Mutations in a nanobody designed against FlgB

The target is the flagellar basal body rod protein FlgB from Micromonosporaceae: MFDDISSSSLRVAAAGLAARQSAIANNIANIETPGYRARKVEFEDALAGAIKRGDSPSSVAPSTKSSLEPTRLNGSNVNLDEETLSHIDTTMRYQLTLRALDTKYSMLRDAIKGA

The starting nanobody, numbered sequentially along its chain, is: QVQLVESGGGSVQAGGSLRLSCAASGSISNIIIVGWYRQAPGKQRELVAAIVFGAITVYADFVKGRFTISRDNAKNTVYLQMNSLKPEDTAVYYCKALQRNPSNRGRENIYWGQGTQVTVSS

In silico complex, binder last:
């Protein structure tokens, strides 16, 4: 493993994006649930901070916060348009992250094969 | 309009299994959620499991791996496989579909099935 910090950072980002996508799906599934507060998964600032400090990227866990957006008439504060846009963004970032991991794996596999 | 027809409910002993089906018909384009919700007497209707954006599965915490939601796209049918059933799972199970309104404001249409009774005896 020639670039452990880079690989670790990509795996942490993939986990954070997967958690965010799950939170988005849960928010939408609960759009009619009385009193439901939409949940927001955050990790990018913590990951960037850990890298700057020289800390292990693996020490970063995603945090989940409740949205403070105004409620609908049923008491839920899920905004379907916002959740859909977040889903598109999260999916795109997730696929880019997986592509980057796949590229690193392919480079490692080629180095082993060429030896 | 979307029509949802549930089936597969019934009575089982604790530890048993049931498979619920929800067949969708009508104007089924732009469905964001298809899923299962349940309501026990005197309680609010609660999420059990759903498929969101056609691919992402969501499960309530109480499911704990006992239930599996799946979809057959050719039949426009969503299934809930319920294993290791407990008396606490006794409820009416409803299928729900949420469809995005194509207007600029993005209003949603919400459809519910008639419900199917699941009874789990100890």
């Amino acid at each position: 493993m020639f670039d452990d910090i880079s690989s670790s950072s990509l795996r942490v980002a993939a986990a954070g994006l997967a958690a965010r996508q799950s939170a988005i799906a849960n928010n939408i599934a609960n759009i009619e649930t009385p009193g439901y507060r939409a949940r927001k998964v955050e990790f990018e600032d913590a990951l960037a901070g850990a890298i700057k400090r020289g800390d292990s990227p693996s020490s970063v866990a995603p945090s989940t916060k409740s949205s403070l957006e105004p409620t609908r008439l049923n008491g839920s504060n899920v905004n379907l348009d916002e959740e859909t846009l977040s889903h598109i963004d999260t999916t795109m970032r997730y696929q880019l992250t997986l592509r980057a991991l796949d590229t690193k794996y392919s480079m490692l596999r080629d180095a082993i094969k060429g030896a | 309009q979307v029509q949802l027809v549930e089936s597969g409910g019934g009575s089982v002993q604790a530890g048993g299994s049931l498979r619920l089906s929800c067949a969708a018909s009508g104007s089924i384009s732009n469905i964001i959620i298809v899923g299962w919700y349940r309501q026990a007497p005197g309680k609010q209707r609660e999420l059990v499991a759903a498929i969101v954006f056609g691919a992402i599965t969501v499960y309530a915490d109480f499911v704990k791996g006992r239930f599996t939601i799946s979809r057959d796209n050719a039949k426009n049918t969503v299934y809930l496989q319920m294993n290791s059933l407990k008396p606490e799972d006794t409820a009416v199970y409803y299928c729900k579909a949420l469809q995005r309104n194509p207007s600029n404001r993005g209003r949603e249409n919400i459809y519910w099935g008639q419900g199917t009774q699941v009874t789990v005896s100890s």

Every structure and outcome here reflects how a structure prediction model sees the interface, and none is a laboratory measurement.

Trial 1 makes V52F and F53Y in CDR2 and I110V in CDR3, and the calculation strongly disfavors it against the starting design. Originally, the binder's Val52 rests on target Ala25 and Ile28, its Phe53 on target Ile28, Thr84 and His87, and its Ile110 on target Glu32. The variant has no reliable pose. A ring at 52 may crowd the target helix, and a hydroxyl at 53 may be hard to bury.

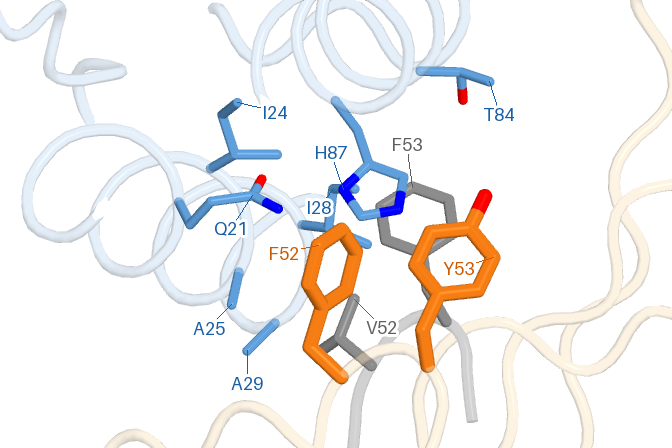
V52F and F53Y near target Ala25, Ile28, Thr84 and His87, with old side chains in gray, new ones in orange and target residues in blue. The close-ups each come from a single predicted structure, whose polar contacts are dashed; the description keeps to bonds found in a majority of the models.

Trial 2 combines V58W in CDR2 with R100W in CDR3 and is disfavored. The binder's Val58 lies on target Ala25 and Asn26, whereas tryptophan leaves Ala25 and reaches Ala29 and Asn30. At binder position 100, tryptophan replaces arginine's hydrogen bond to target Thr84 with one to Asp81 and packs against Leu80, Thr84 and Leu85. Although packing grows elsewhere too, the binder's framework Tyr37 loses its hydrogen bond to the target's Ala29 backbone, and binder Ile110 leaves target Glu32. These losses may outweigh the added surface.

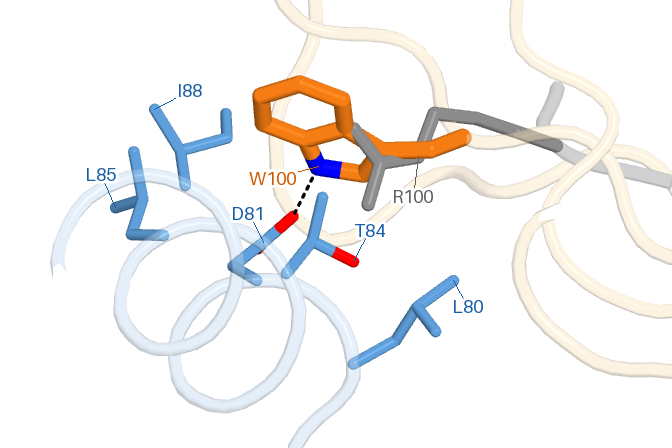
R100W with target Leu80, Asp81, Thr84 and Leu85.

Trial 3 pairs Y59F in CDR2 with L98Y in CDR3, which the calculation disfavors by a wide margin. Binder Tyr59 has no consistent target contact, and binder Leu98 only grazes target Ile31 and Leu80. The variant cannot be placed with confidence, and such faint starting contacts do not explain why.

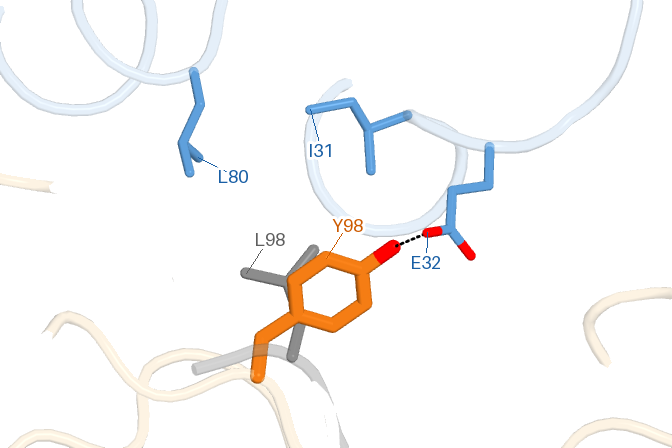
L98Y with target Ile31, Glu32 and Leu80.

Trial 4, with F53Y, L98K and R100L, is heavily disfavored. No dependable pose emerges. Lysine at binder position 98 would put a charge beside the target's nonpolar Ile31 and Leu80, and leucine at 100 cannot make arginine's hydrogen bond to target Thr84. Either could matter, as could the hydroxyl at 53.

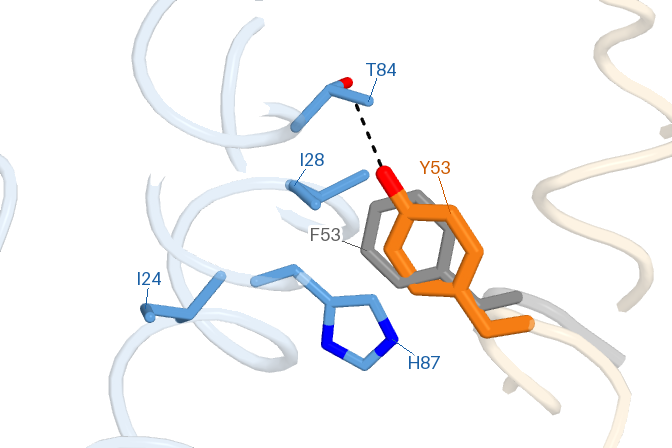
F53Y with target Ile24, Ile28, Thr84 and His87.

Trial 5 introduces I33E in CDR1 and E108Y in CDR3, and the calculation strongly disfavors the pair. Binder Ile33 packs against target Ile28, and binder Glu108 forms a salt bridge with target Arg72. The variant's placement is uncertain, but a carboxylate facing the hydrophobic target Ile28 is a plausible cost, and tyrosine cannot keep the salt bridge.

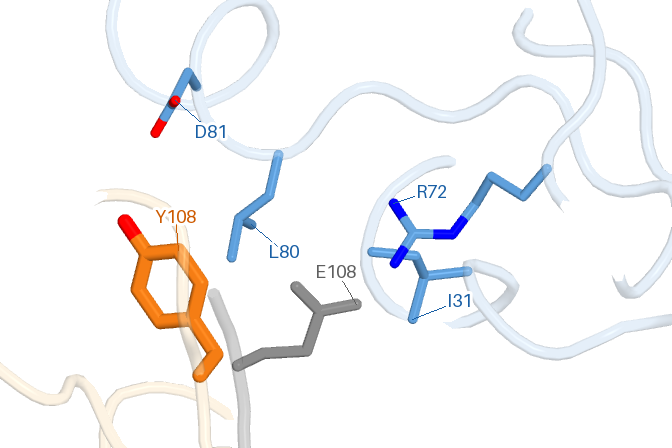
E108Y, overlaid on the earlier design's pose, with target Arg72, Leu80 and Asp81.

Trial 6 makes V58Y and G106Y and is sharply disfavored. The rings replace a valine lying against target Ala25 and Asn26 and a CDR3 glycine that brushes target Asp81. With no trustworthy pose to inspect, crowding against the target helix is only a possible cause.

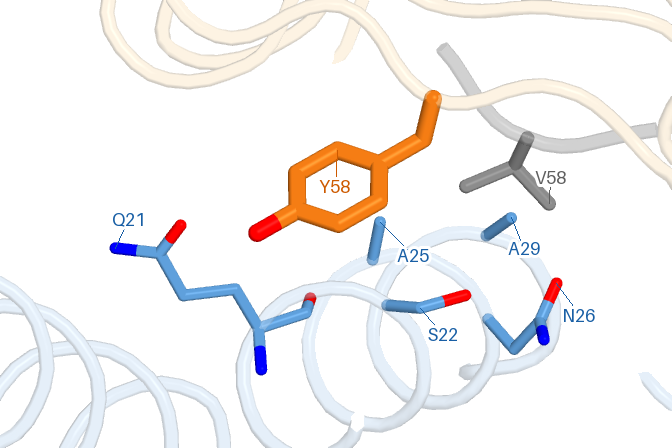
V58Y with target Ala25, Asn26 and Ala29.

Trial 7 brings together I33S, V52K and F53H, a set the calculation greatly disfavors. All three original side chains pack against target Ile28, and all three replacements are more polar. Stripping so much hydrophobic cover from one residue may be why the binder finds no settled position.

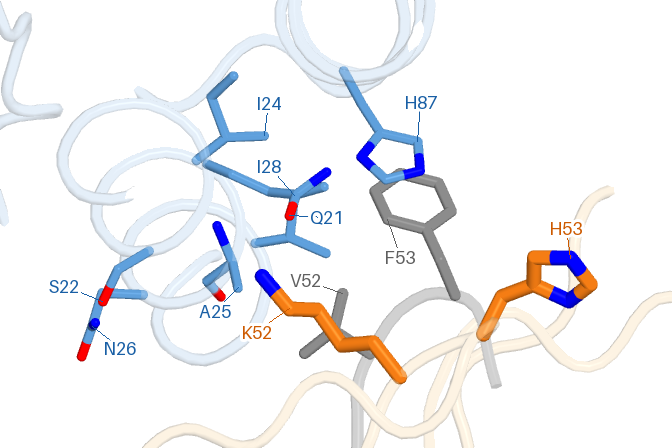
F53H and V52K, overlaid on the earlier design's pose, with target Ala25, Ile28 and His87.

Trial 8 carries F53Y, R100K and E108S and is strongly disfavored. Serine gives up the salt bridge to target Arg72, and lysine may not reproduce arginine's hydrogen bond to target Thr84. The pose is again unresolved. Tyrosine at binder position 53 recurs in these setbacks, which makes it suspect, though it always comes with other mutations.

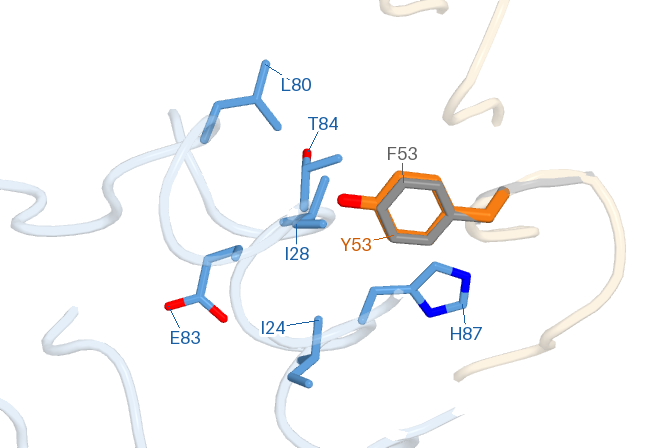
F53Y, overlaid on the earlier design's pose, with target Ile24, Ile28, Thr84 and His87.

Trial 9 tests F53A, V58L and I110V, and the calculation comes out heavily against it. Alanine removes the ring spanning target Ile28, Thr84 and His87, leucine adds bulk over target Ala25, and valine shortens the reach toward target Glu32. No reliable pose results, suggesting that side chains here need the right shape as well as hydrophobicity.

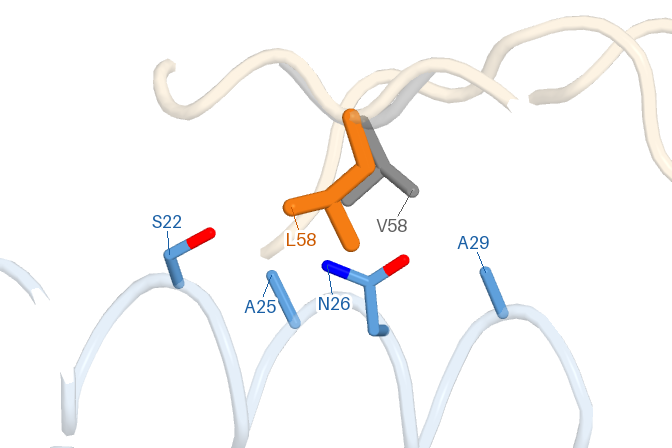
V58L, overlaid on the earlier design's pose, with target Ala25, Asn26 and Ala29.

Trial 10 combines I32E in CDR1 with A50L in CDR2 and is disfavored by a large margin. Binder Ile32 lightly touches target Ile28, as binder Ala50 does target Ala29. The variant has no convincing placement. Charge near the target's Ile28 or too little room above its Ala29 could be responsible.

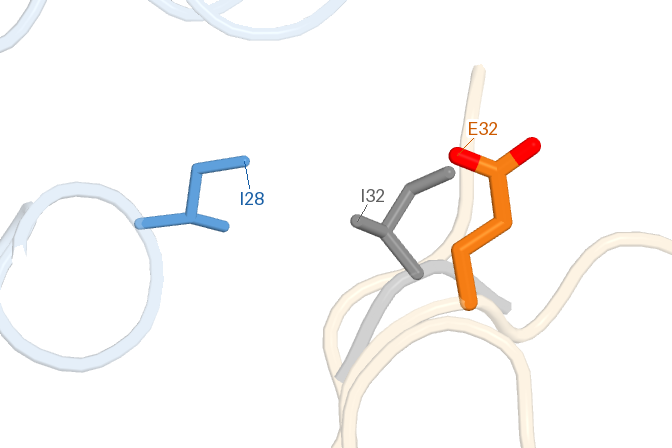
I32E, overlaid on the earlier design's pose, with target Ile28.

Trial 11 makes G106R and N109Y in CDR3, and the calculation is essentially indifferent. Arginine at 106 grazes target Asp81 as glycine did, forming no salt bridge, and neither residue at 109 engages the target steadily. Binder Arg100 stops packing on target Thr84, at little apparent cost. The starting design remains the running best.

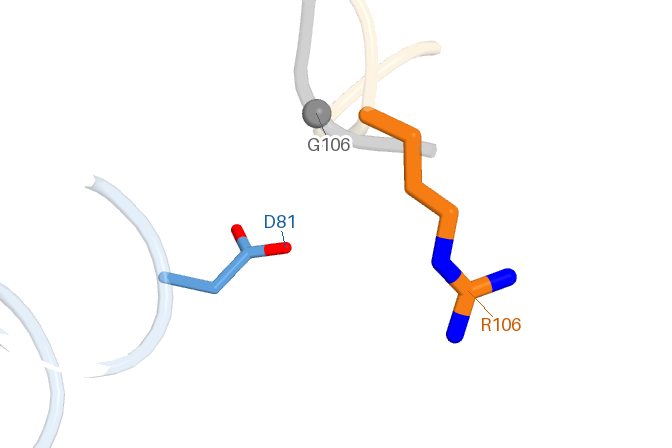
G106R with target Asp81.

Trial 12, with A50V, I56V and R100V, is strongly disfavored. These mutations add bulk near target Ala29, trim the CDR2 isoleucine resting on target Gln21 and Ala25, and remove the hydrogen bond donor for target Thr84. Without a dependable pose, their effects cannot be separated.

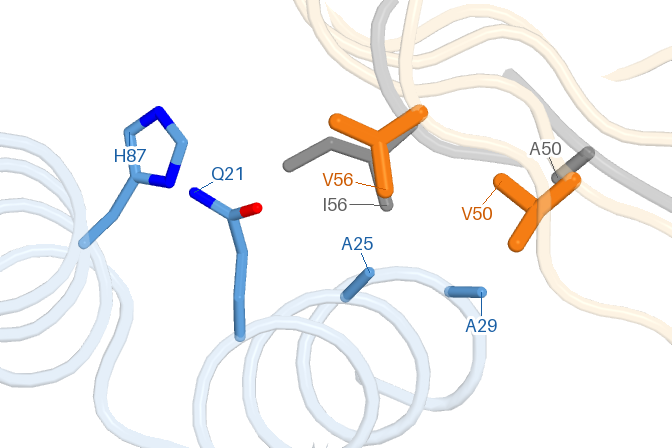
I56V and A50V, overlaid on the earlier design's pose, with target Gln21, Ala25 and Ala29.

Trial 13 pairs I33Y with R100N, which the calculation sharply disfavors. Tyrosine may be too large for isoleucine's place against target Ile28, and asparagine may be too short to reach target Thr84. The variant's pose is too uncertain to confirm either idea.

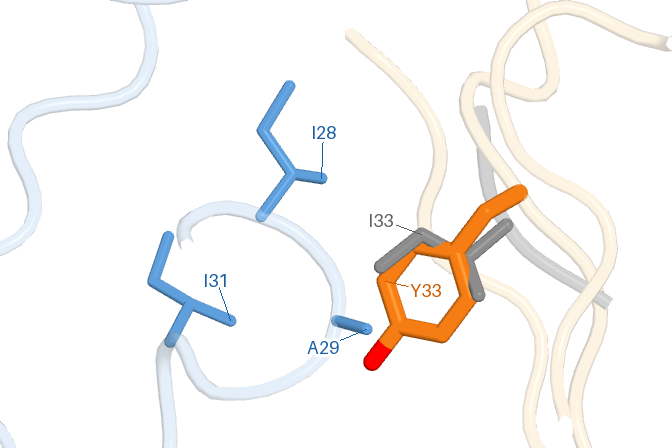
I33Y with target Ile28, Ala29 and Ile31.

Trial 14 makes G106R and I110F and is favored by the calculation. Where binder Ile110 packs only against target Glu32, phenylalanine also covers Ile31 in the same target loop. Binder Arg106 has no steady contact, and binder Arg100 again stops packing on target Thr84. Since G106R also appears in the neutral trial 11, the gain probably comes from the broader nonpolar face at 110. Both mutations are carried forward in the new running best.

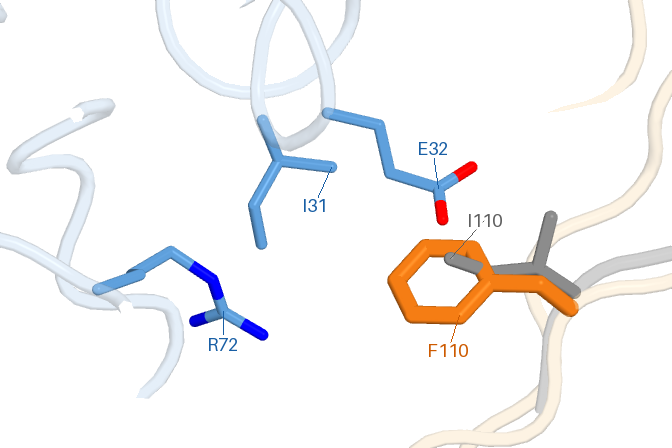
I110F with target Ile31, Glu32 and Arg72.

Trial 15 adds I32V, F53W and R100K and is heavily disfavored against the running best. Binder Val32 skims target Ile28 and Leu80 as isoleucine did. At binder position 100, arginine now packs on target Leu80 and forms a salt bridge with Asp81, and lysine does the same. Tryptophan at 53 keeps phenylalanine's contacts and adds target Ile24. The pose shifts, perhaps to accommodate the larger ring, but the contacts alone do not explain the drop.

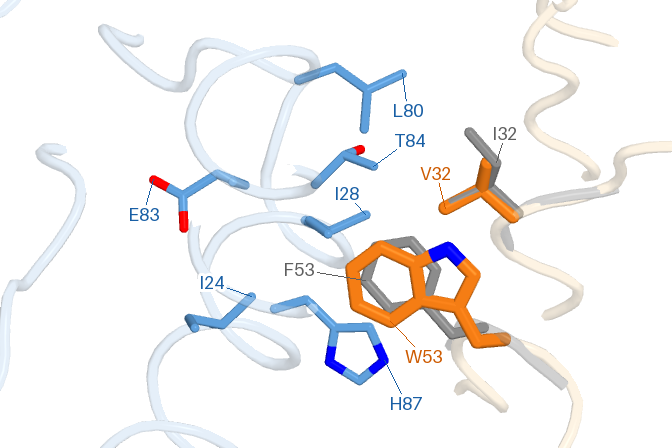
F53W and I32V with target Ile24, Ile28, Leu80, Thr84 and His87.

Trial 16 introduces I32T, V52M and L98I, and the calculation strongly disfavors them. All three sites border target Ile28, with binder Val52 packed against it and the others touching lightly. No pose is reliable. Threonine's polarity, methionine's length or isoleucine's different branching might each disturb that fit.

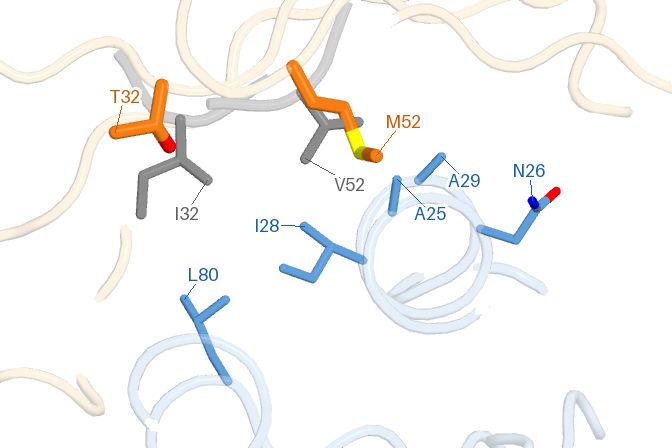
V52M and I32T, overlaid on the earlier design's pose, with target Ala25, Ile28 and Leu80.

Trial 17 combines I33S with S103Y and E108W in CDR3, and the calculation favors it. Binder Glu108 pairs with target Arg72 and packs on Leu80. Tryptophan gives up that salt bridge, keeps Leu80 and hydrogen bonds to target Asp81, a combination suited to its broad ring and NH group. Binder Ser33 only brushes target Ile28 and Ala29, and position 103 has no steady contact before or after.

Elsewhere, binder Tyr37 gains a hydrogen bond to the target's Glu32 backbone and packs on Glu32 and Thr33. The binder's Lys96 loses its salt bridge to target Glu32, its Phe53 leaves target Thr84, and its Arg100 leaves target Leu80. Closer seating on the target loop may repay these losses, though no single mutation can be credited. All three join the running best.

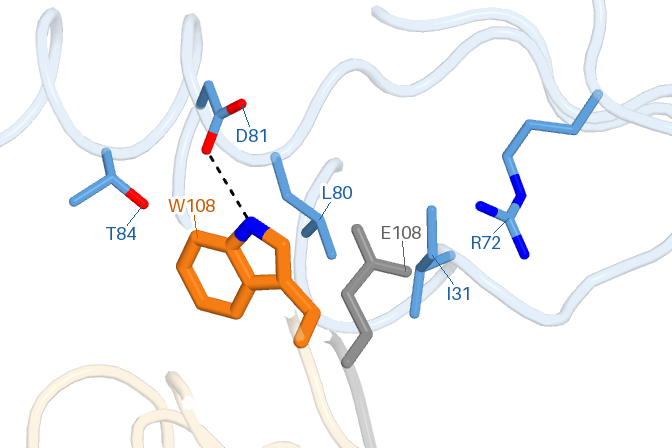
E108W with target Arg72, Leu80 and Asp81.

Trial 18 makes I56V, V58Y and K96R and is greatly disfavored. Binder Val56 keeps isoleucine's contacts with target Gln21 and Ala25. Binder Tyr58, like tryptophan earlier, leaves target Ala25 and reaches Asn30. Arginine at 96 in CDR3 forms a salt bridge with target Glu32, which lysine now only grazes, but binder Tyr37 loses its hold on target Glu32 and Thr33. That hold may be worth more than the charge pair.

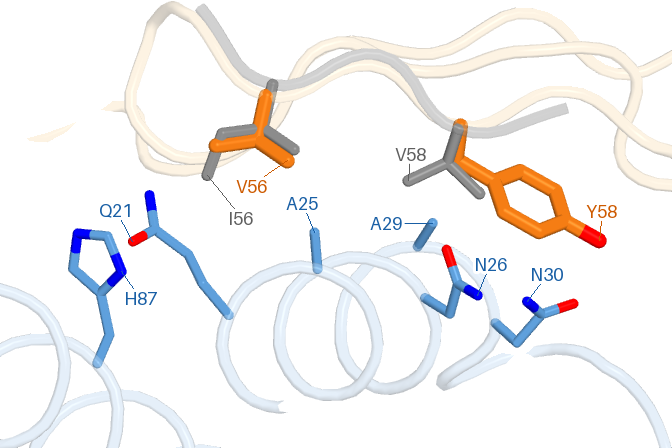
V58Y and I56V with target Gln21, Ala25, Asn26, Ala29 and Asn30.

Trial 19 tests V52W, L98M and F110V, which the calculation strongly disfavors. Tryptophan probably crowds target Ala25 and Ile28, methionine replaces a leucine now packed on target Leu80, and valine removes the ring over target Ile31 and Glu32. The binder cannot be confidently placed.

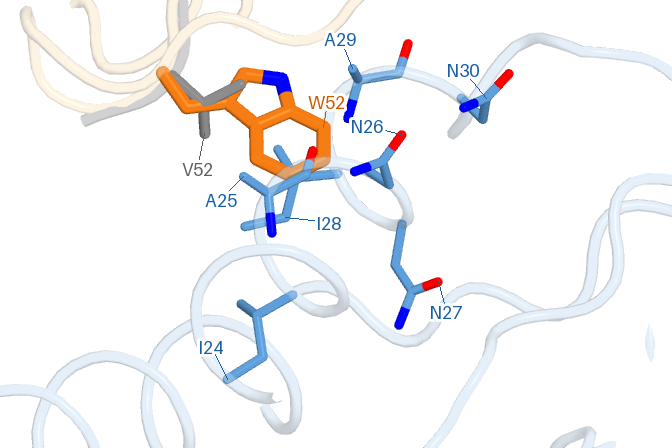
V52W, overlaid on the earlier design's pose, with target Ala25, Ile28 and Ala29.

The best design overall comes from trial 17 and carries I33S, S103Y, G106R, E108W and I110F. The calculation strongly favors it over the start, with moderate confidence in its interface. Its sequence is: QVQLVESGGGSVQAGGSLRLSCAASGSISNIISVGWYRQAPGKQRELVAAIVFGAITVYADFVKGRFTISRDNAKNTVYLQMNSLKPEDTAVYYCKALQRNPYNRRRWNFYWGQGTQVTVSS

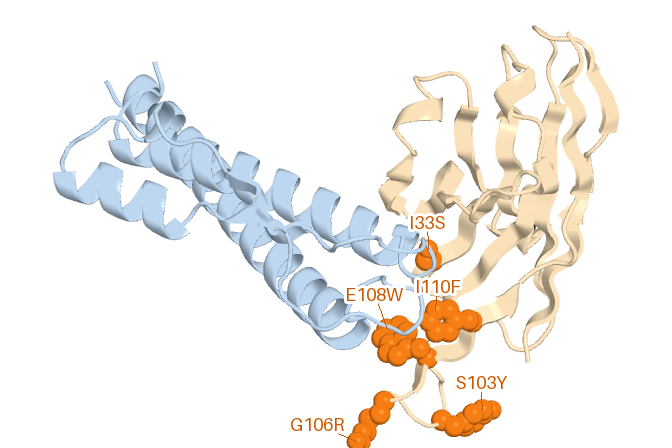
The final complex, with the target in pale blue, the binder in pale orange and side chains that differ from the start as orange spheres.

Along the target helix from Gln21 to Asn30, the predictions favor closely fitted hydrophobic side chains. The binder's Val52, Ile56 and Val58 cover target Ala25, its Leu47 meets target Ala29 and Asn30, and its Phe53 spans target Ile28 and His87. Every variant that enlarges 52 or 58, or replaces Phe53, is disfavored, although each includes other mutations.

On the target loop from Ile31 to Pro34, the predictions favor aromatic packing and backbone hydrogen bonds. The binder's Phe110 covers target Ile31 and Glu32, its Trp112 and Gln44 meet target Glu32 and Pro34 respectively, and its Tyr37 bonds to the backbone of target Ala29 and Glu32. At target Leu80 and Asp81, they favor nonpolar surface beside a polar partner, supplied by the binder's Leu98, Trp108 and Arg100. Salt bridges to target Arg72 and Glu32 appear dispensable. The predictions argue for avoiding charge beside target Ile28, extra bulk over target Ala25, a small residue at binder position 110, and new contacts gained at the expense of binder Tyr37.